# Editing a nanobody against a DUF4258 domain-containing protein

The target is a DUF4258 domain-containing protein from Micrococcales, possibly a single domain of it. Every structure and outcome here is computed, and none has been confirmed by experiment.

Target sequence: MPIEWTTSAGKHKVPREDVLYAIANATGSEELQGHPGETTTVYVGHPHGQTDRYIEVIVAVRPPATLTIFHAMPLTDLYRHLI

Starting nanobody: DVQLVESGGGLVQAGGSLRLSCAASGFTFADNNMYWGRQAPGKGREWVSGIYDDPGIKAYASSVKGRFTISRDNAKNTLYLQMNNLKPEDTALYYCVKEDNKDAISPYGPETTYYWGQGTQVTVSS

Modelled complex:
Amino acid sequence: MPIEWTTSAGKHKVPREDVLYAIANATGSEELQGHPGETTTVYVGHPHGQTDRYIEVIVAVRPPATLTIFHAMPLTDLYRHLI
Amino acid sequence: DVQLVESGGGLVQAGGSLRLSCAASGFTFADNNMYWGRQAPGKGREWVSGIYDDPGIKAYASSVKGRFTISRDNAKNTLYLQMNNLKPEDTALYYCVKEDNKDAISPYGPETTYYWGQGTQVTVSS
């Protein structure tokens, strides 16, 4: 699956491998309002094994096969319920 | 210096509407994720809504989803919250919130902190 990364996804300096780990091992997710024609989801998860830290990652999927990551940063209180 | 000045609060009957504004200065507004928070009497601070540097991406607390709409005008450095179908439970001091995202050399940098404005009072009578 092709993955696109916006410049905003790198703004908080979370390594891409940590972003992908958090998506794959998410503790919770929920749908957000996003752009028409896309499904936008926030994932909360650990950036890697052996840590108590959480990150939030916002992902949009546009059919048929485009996945875009446009936000990744340390967890804010807005999504703490997804731990 | 970061300045966040909220306005638009007031007294309104249940079912009514208000539009809050936040005038922002002292930083590049368009580059920052922005949020609304609130604090009801006798309760802790609660996050209400967020809007990202991509303003088509928005988040809402479950208690306000479908009733509140966050928006921003980057040309005017202003954040908005349209509040419809207000309930007495929405009575609170409402705050404009900016993350304090200090760029770091390390992968994660310092833990994110936040700037909160002075707040604008919203009172919803039954």
């Amino acid at each position: 699956m092709p993955i696109e990364w916006t410049t905003s996804a790198g703004k908080h300096k979370v390594p891409r491998e940590d972003v992908l780990y958090a998506i794959a091992n998410a503790t919770g997710s929920e749908e957000l309002q996003g752009h028409p024609g896309e499904t936008t989801t926030v994932y909360v998860g650990h950036p890697h094994g052996q840590t108590d830290r959480y990150i939030e990652v916002i992902v949009a999927v546009r059919p048929p096969a485009t996945l875009t990551i446009f936000h990744a940063m340390p967890l804010t209180d807005l999504y703490r319920h997804l731990i | 210096d970061v300045q966040l000045v909220e306005s638009g609060g007031g007294l309104v009957q249940a079912g009514g509407s208000l539009r809050l504004s936040c005038a922002a200065s002292g930083f590049t507004f368009a580059d920052n994720n922005m949020y609304w928070g609130r604090q009801a009497p006798g309760k802790g601070r609660e996050w209400v809504s967020g809007i990202y540097d991509d303003p088509g991406i928005k988040a809402y607390a479950s208690s306000v989803k479908g009733r509140f709409t966050i928006s921003r005008d980057n040309a005017k450095n202003t954040l908005y919250l349209q509040m419809n179908n207000l309930k007495p439970e929405d009575t609170a001091l409402y705050y404009c919130v900016k993350e304090d995202n200090k760029d770091a050399i390390s992968p994660y940098g310092p833990e994110t902190t936040y700037y909160w404005g002075q707040g604008t009072q919203v009172t919803v009578s039954s």

Numbering runs sequentially along each chain, without an antibody scheme.

The starting binder lays CDR2 across the target's strands. Its Tyr52 rests against target Ile58 and His71 and hydrogen-bonds to Tyr79, while its Asp53 forms a salt bridge with target Lys11. Binder Tyr35, Trp47 and Ala59 gather around target Leu78. From CDR3, Glu99 hydrogen-bonds to target His12, and Tyr108 covers target Val14, Pro15 and Pro47 while bonding to Asp18.

Each step edits the template, meaning the best design so far.

## Step 1

The binder is altered by G50M/Y52N/K58N, and its predicted grip on the target loosens greatly. No reliable pose emerges. All three edits lie in CDR2, where Gly50 sits close to target Leu78 and Lys58 pairs its backbone with target Gln33. Crowding by methionine or loss of the Tyr52 ring could each be responsible.

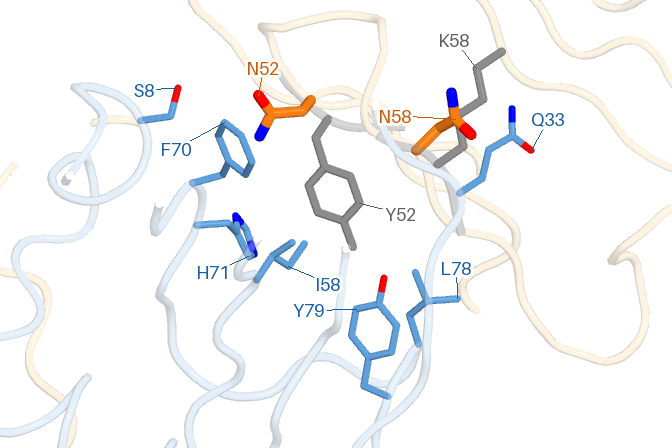
Y52N and K58N near target Gln33, Ile58, His71 and Tyr79, with old side chains gray, new ones orange and target residues blue. Here and below, any dashes link polar atoms that lie close in one sampled model; the text follows the consensus of the predictions, so the two can differ.

## Step 2

Y52V/A59V pushes predicted binding sharply downward. Again the complex cannot be placed with confidence. Valine at binder position 52 lacks tyrosine's reach and hydroxyl, while at 59 it adds branching where alanine fits against target Leu78 and Tyr79.

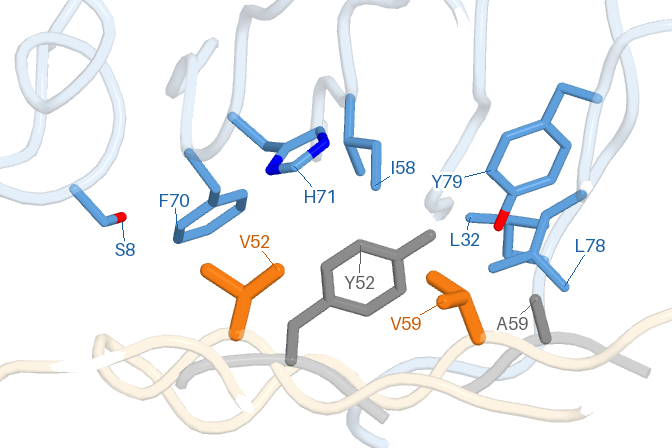
Y52V and A59V near target Ile58, His71, Leu78 and Tyr79.

## Step 3

For the binder carrying I105Y/Y114F, predicted association is favored over the template. In CDR3, Ile105 has no stable contact, whereas Tyr105 lies against target Lys13, Val14, Pro15, Ile55 and Pro74. Binder Phe114 settles against target Met73 and Thr76, where tyrosine only grazed Thr76. Binder Tyr108 gives up target Asp18 and Pro47.

Both new rings find largely nonpolar surface, which plausibly outweighs that loss. Both edits enter the template.

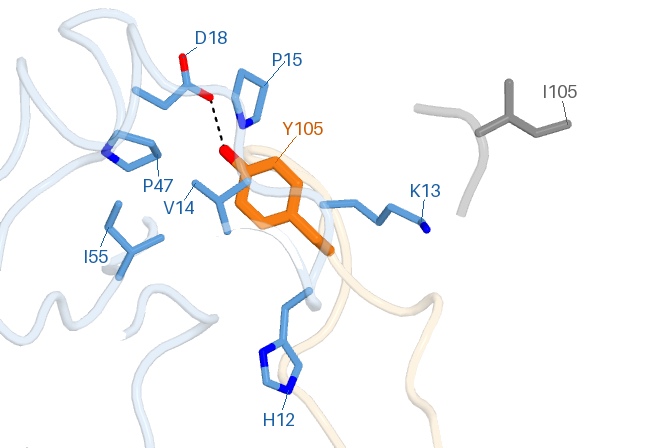
I105Y near target Lys13, Val14, Pro15 and Ile55, with the old binder laid onto the new pose.

## Step 4

With N32K/N33T in CDR1, the modelled grip loosens. Binder position 32 only brushes target Lys11 before and after. Thr33 loses the hydrogen bond that Asn33 makes to that lysine, and binder Ile57 slips off target Ile58. These losses may contribute, as may a new positive charge near Lys11.

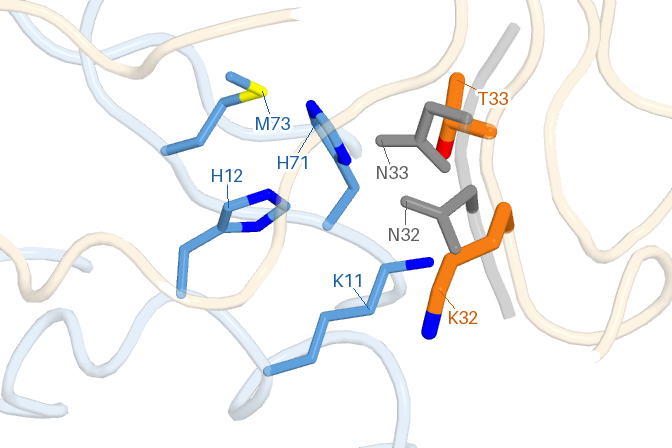
N33T and N32K near target Lys11, His12 and His71.

## Step 5

D53E/Y108A leaves predicted binding about where it was. In CDR2, the longer Glu53 keeps the salt bridge to target Lys11 but drops the hydrogen bond to Ser8. In CDR3, Ala108 abandons the contacts that Tyr108 now makes with target His48 and Thr51. The charge pair seems to tolerate either acid, and the Tyr108 ring looks dispensable here. The template stays unchanged.

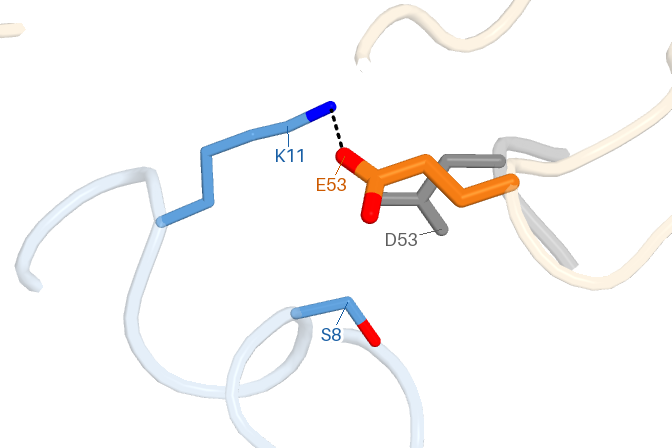
D53E beside target Ser8 and Lys11.

## Step 6

For the binder carrying I57W/T112S, predicted association is strongly disfavored relative to the template. In CDR2, Ile57 touches target Ile58 and Phe70, while Trp57 spreads over Thr6, His35, Ala60, Thr68 and Phe70. In CDR3, Ser112 trades contact with target Met73 for a backbone hydrogen bond to Leu75.

The pose shifts, breaking the bonds from binder Tyr52 to target Tyr79 and from binder Asp54 to target His35. The bulky indole may gain its contacts by displacing its neighbors.

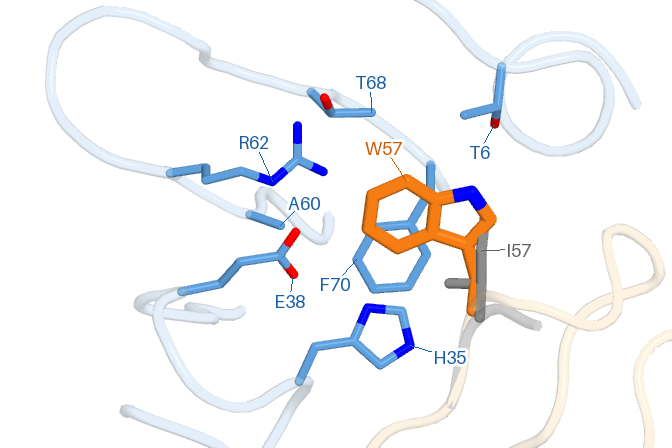
I57W near target Thr6, His35, Ala60, Thr68 and Phe70, with the old binder laid onto the new pose.

## Step 7

The binder takes Y35L/G50S/Y105V, and its computed grip becomes far weaker. Leu35 in CDR1 no longer reaches target Leu78, Ser50 skims it much as glycine did, and Val105 loses the patch around target Val14 and Pro15. The pose moves, and binder Asp53 loses its bond to target Ser8. Removing rings at separate sites probably leaves the interface poorly braced.

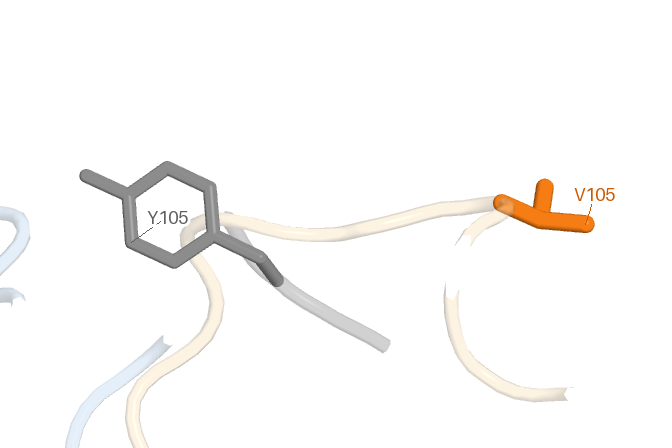
Y105V, with the old binder laid onto the new pose and no target residue near enough to draw.

## Step 8

Y35D/E99H drives predicted binding steeply downward. No dependable pose is found. Binder Asp35 puts a charge where a ring meets nonpolar target Leu78, and binder His99 replaces the acid that bonds to target His12. Either could be costly.

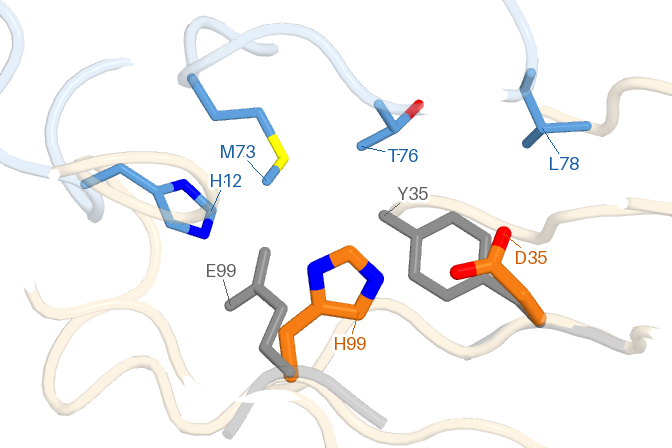
E99H and Y35D near target His12 and Leu78, with the variant laid onto the earlier design's pose.

## Step 9

With Y52A/D54I/P107Y, predicted association falls far below the template's. The binder's placement is uncertain. Ala52 removes the ring lying against target Ile58 and His71, and Ile54 cannot keep aspartate's hydrogen bond to target His35. Tyr107 replaces a CDR3 proline that rests against target His48. Their effects cannot be separated.

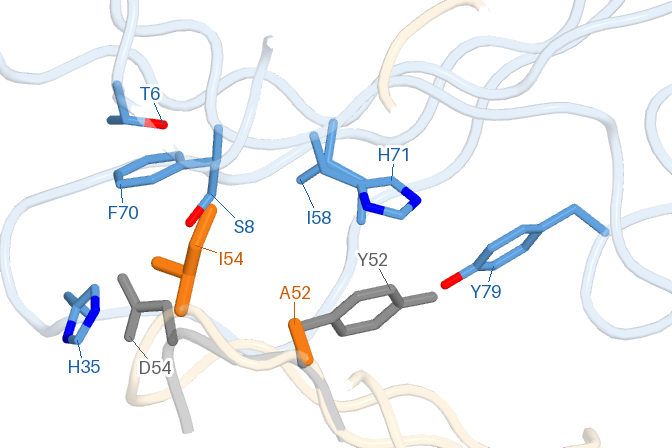
D54I and Y52A near target His35, Ile58, His71 and Tyr79, with the variant laid onto the earlier design's pose.

## Step 10

The binder is altered by Y105T/P107Y, and its predicted grip loosens. Its Tyr107 bonds to target Asp18 and touches Pro47, replacing proline's contacts with His48 and Thr51. Its Thr105, like isoleucine and valine before it, makes no lasting contact. A ring at 107 apparently does not make up for losing the one at 105.

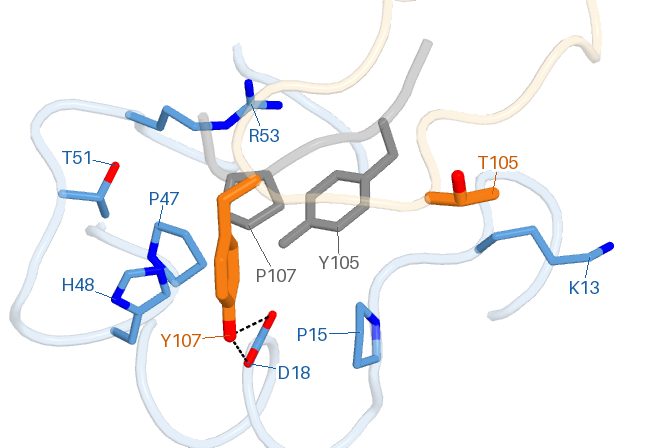
P107Y and Y105T near target Lys13, Pro15, Asp18, Pro47 and His48.

## Step 11

Y52F/T112M pushes predicted binding far downward. Binder Phe52 still meets target Ile58 and His71 but has no hydroxyl for Tyr79. Binder Met112 extends beyond target Met73 to His12 and Pro74, and binder Lys58 stops leaning on target Gln33. The missing hydroxyl is a plausible cause, although the larger methionine may also interfere.

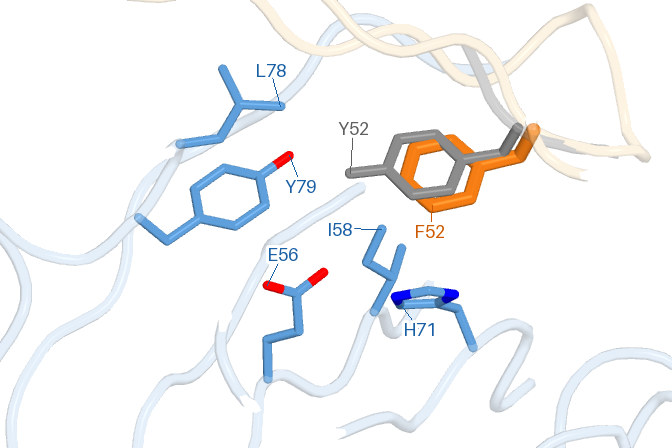
Y52F near target Ile58, His71 and Tyr79.

## Step 12

For the binder carrying Y52R/I57E/Y108G, predicted association is heavily disfavored. No trustworthy complex forms. Binder Arg52 and Glu57 bring charges to the hydrophobic surface around target Ile58 and Phe70. They seem likelier causes than Gly108, since that position tolerates alanine in step 5, though glycine could also slacken CDR3.

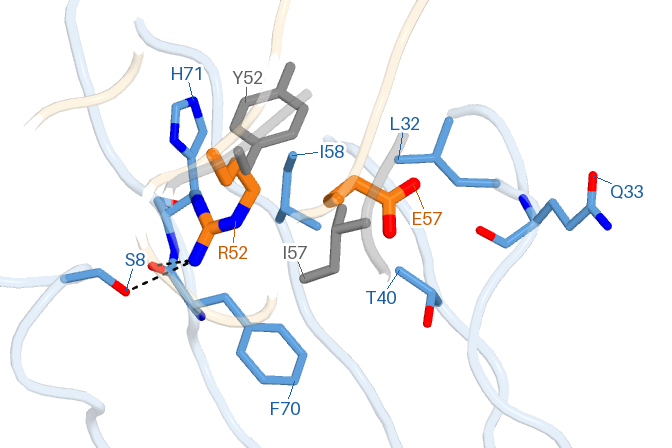
Y52R and I57E near target Ile58, Phe70 and His71.

## Step 13

With N32Q/Y52E, the modelled grip loosens greatly. Binder Gln32 stays marginal to target Lys11. Binder Glu52 touches target Ile58 and hydrogen-bonds to His71 but loses Tyr79, while binder Glu111 gains a salt bridge to target Arg53. The new polar links do not compensate, perhaps because burying a carboxylate beside Ile58 is costly.

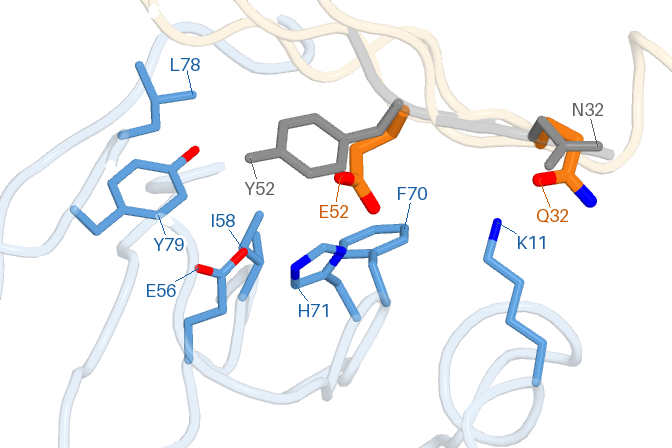
Y52E and N32Q near target Lys11, Ile58, His71 and Tyr79.

## Step 14

N32Y/N101P/P110G pushes predicted binding upward. In CDR3, Pro101 nestles against target Lys11 and His12, where asparagine had no persistent contact. Binder Tyr32 and Gly110 remain as peripheral as their predecessors, near target Lys11 and Arg53 respectively.

Proline supplies the visible new contact and may stiffen the loop, but no variant tests it alone. All three edits join the template.

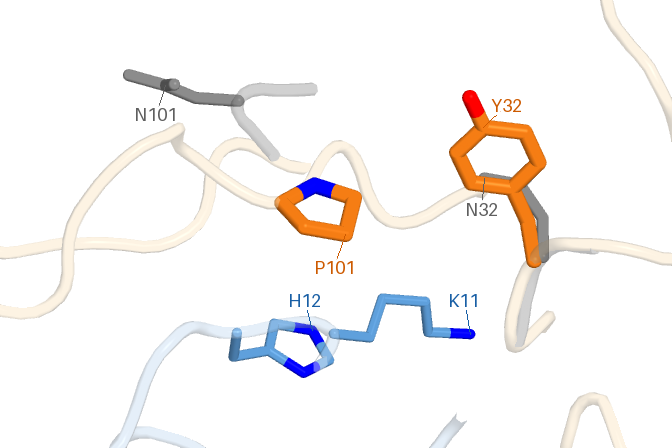
N101P and N32Y near target Lys11 and His12, with the old binder laid onto the new pose.

## Step 15

For the binder carrying D54Y/I57T, predicted association is favored over the template. Binder Asp54 bonds to target His35, whereas Tyr54 lies across Thr6, Glu38, Ala60 and Phe70 and hydrogen-bonds to Glu38. The smaller binder Thr57 keeps target Phe70 but releases Ile58. Binder Asn33 loses its bond to target Lys11.

Tyrosine seems suited to this nonpolar patch with an acidic rim. It covers some of the surface Trp57 reached in step 6, but leaves the Tyr52 bond intact. Both edits are carried forward.

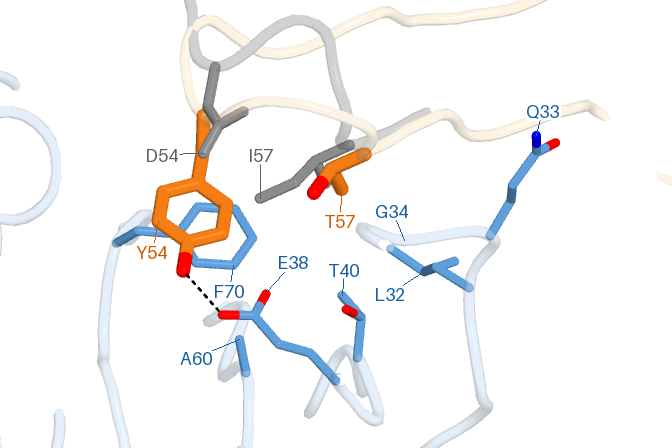
I57T and D54Y near target Glu38, Ala60 and Phe70.

## Step 16

The binder is altered by Y54L/S106R, and its predicted grip loosens. Its Leu54 touches target His35 and Phe70 but gives up Thr6, Ala60 and the bond to Glu38. Its Arg106, in CDR3, loses serine's backbone hydrogen bond to target Arg53, possibly through charge repulsion. Hydrophobicity alone may be insufficient at 54, although either edit could explain the decline.

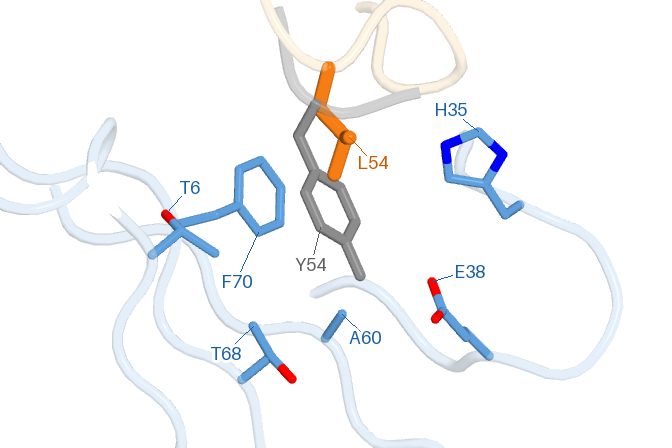
Y54L near target Thr6, His35, Glu38, Ala60 and Phe70.

## Step 17

P55H/T112S moves predicted binding essentially nowhere. In CDR2, His55 makes fuller contact with target His35 than proline does, while binder Ser112 only skims target Met73 and Pro74. Small gains and losses may cancel, and the template is retained. Serine's tolerance here points toward I57W as the main problem in step 6, though the templates differ.

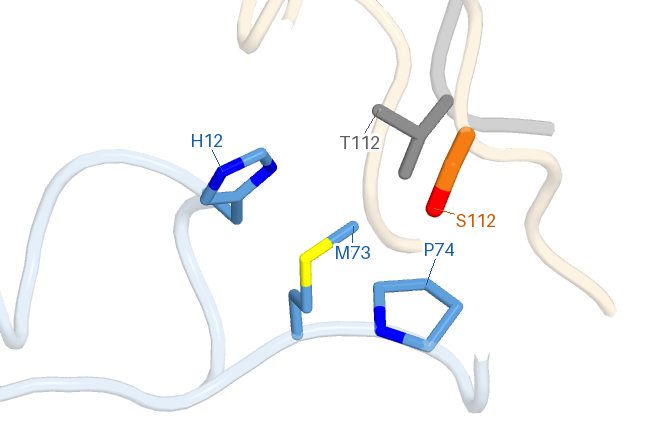
T112S near target His12, Met73 and Pro74.

## Step 18

For the binder carrying Y52E/F114W, predicted association is far weaker than the template's. No pose is well defined. Binder Trp114 enlarges a ring that by now only grazes target Met73 and Thr76. Binder Glu52 again puts a charge beside target Ile58 and, given step 13, is the stronger suspect.

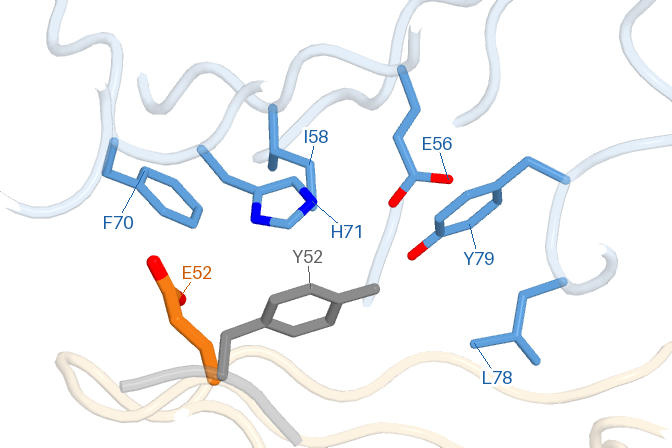
Y52E near target Ile58, His71 and Tyr79, with the variant laid onto the earlier design's pose.

## The final design

The best design comes from step 15 and carries N32Y/D54Y/I57T/N101P/I105Y/P110G/Y114F. It is predicted to bind far better than the start, with a confidently modelled interface.

Final nanobody: DVQLVESGGGLVQAGGSLRLSCAASGFTFADYNMYWGRQAPGKGREWVSGIYDYPGTKAYASSVKGRFTISRDNAKNTLYLQMNNLKPEDTALYYCVKEDPKDAYSPYGGETTFYWGQGTQVTVSS

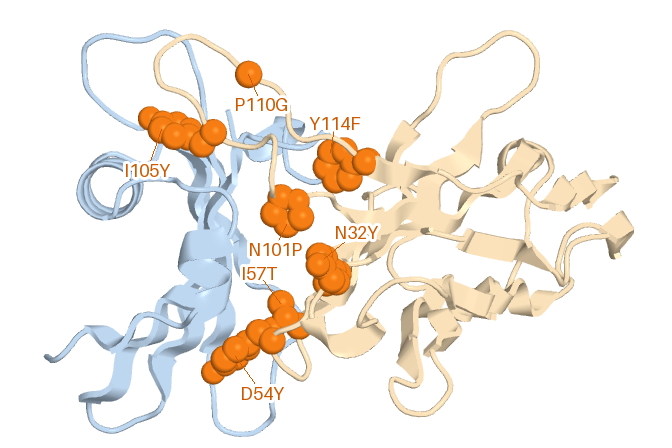
The whole final complex, with the target pale blue, the binder pale orange and side chains that differ from the start as orange spheres.

## What this target wants

The predictions favor tyrosine at three binder positions. Tyr52 covers target Ile58 and His71 and bonds to Tyr79. Every variant replacing it fares far worse, although each also carries other edits. Tyr54 spans target Thr6, Ala60 and Phe70 and bonds to Glu38. Tyr105 covers target Lys13, Val14 and Pro15, and in the final model also meets Pro47 and bonds to Asp18. Each pairs a broad ring with a hydroxyl that finds a partner.

Around them, the predictions favor keeping binder Tyr35 and Trp47 against target Leu78, and the Lys58 backbone paired with target Gln33. The target's Lys11 and His12 suit acids at binder positions 53 and 99, with Pro101 alongside. Binder position 57 accepts a modest uncharged residue, while 55, 108 and 112 appear to allow some variation.

The predictions argue against charges at binder positions 35, 52 and 57, tryptophan at 57, and aliphatic or small side chains in place of the key tyrosines. Added contacts appear useful only when the existing anchors stay seated.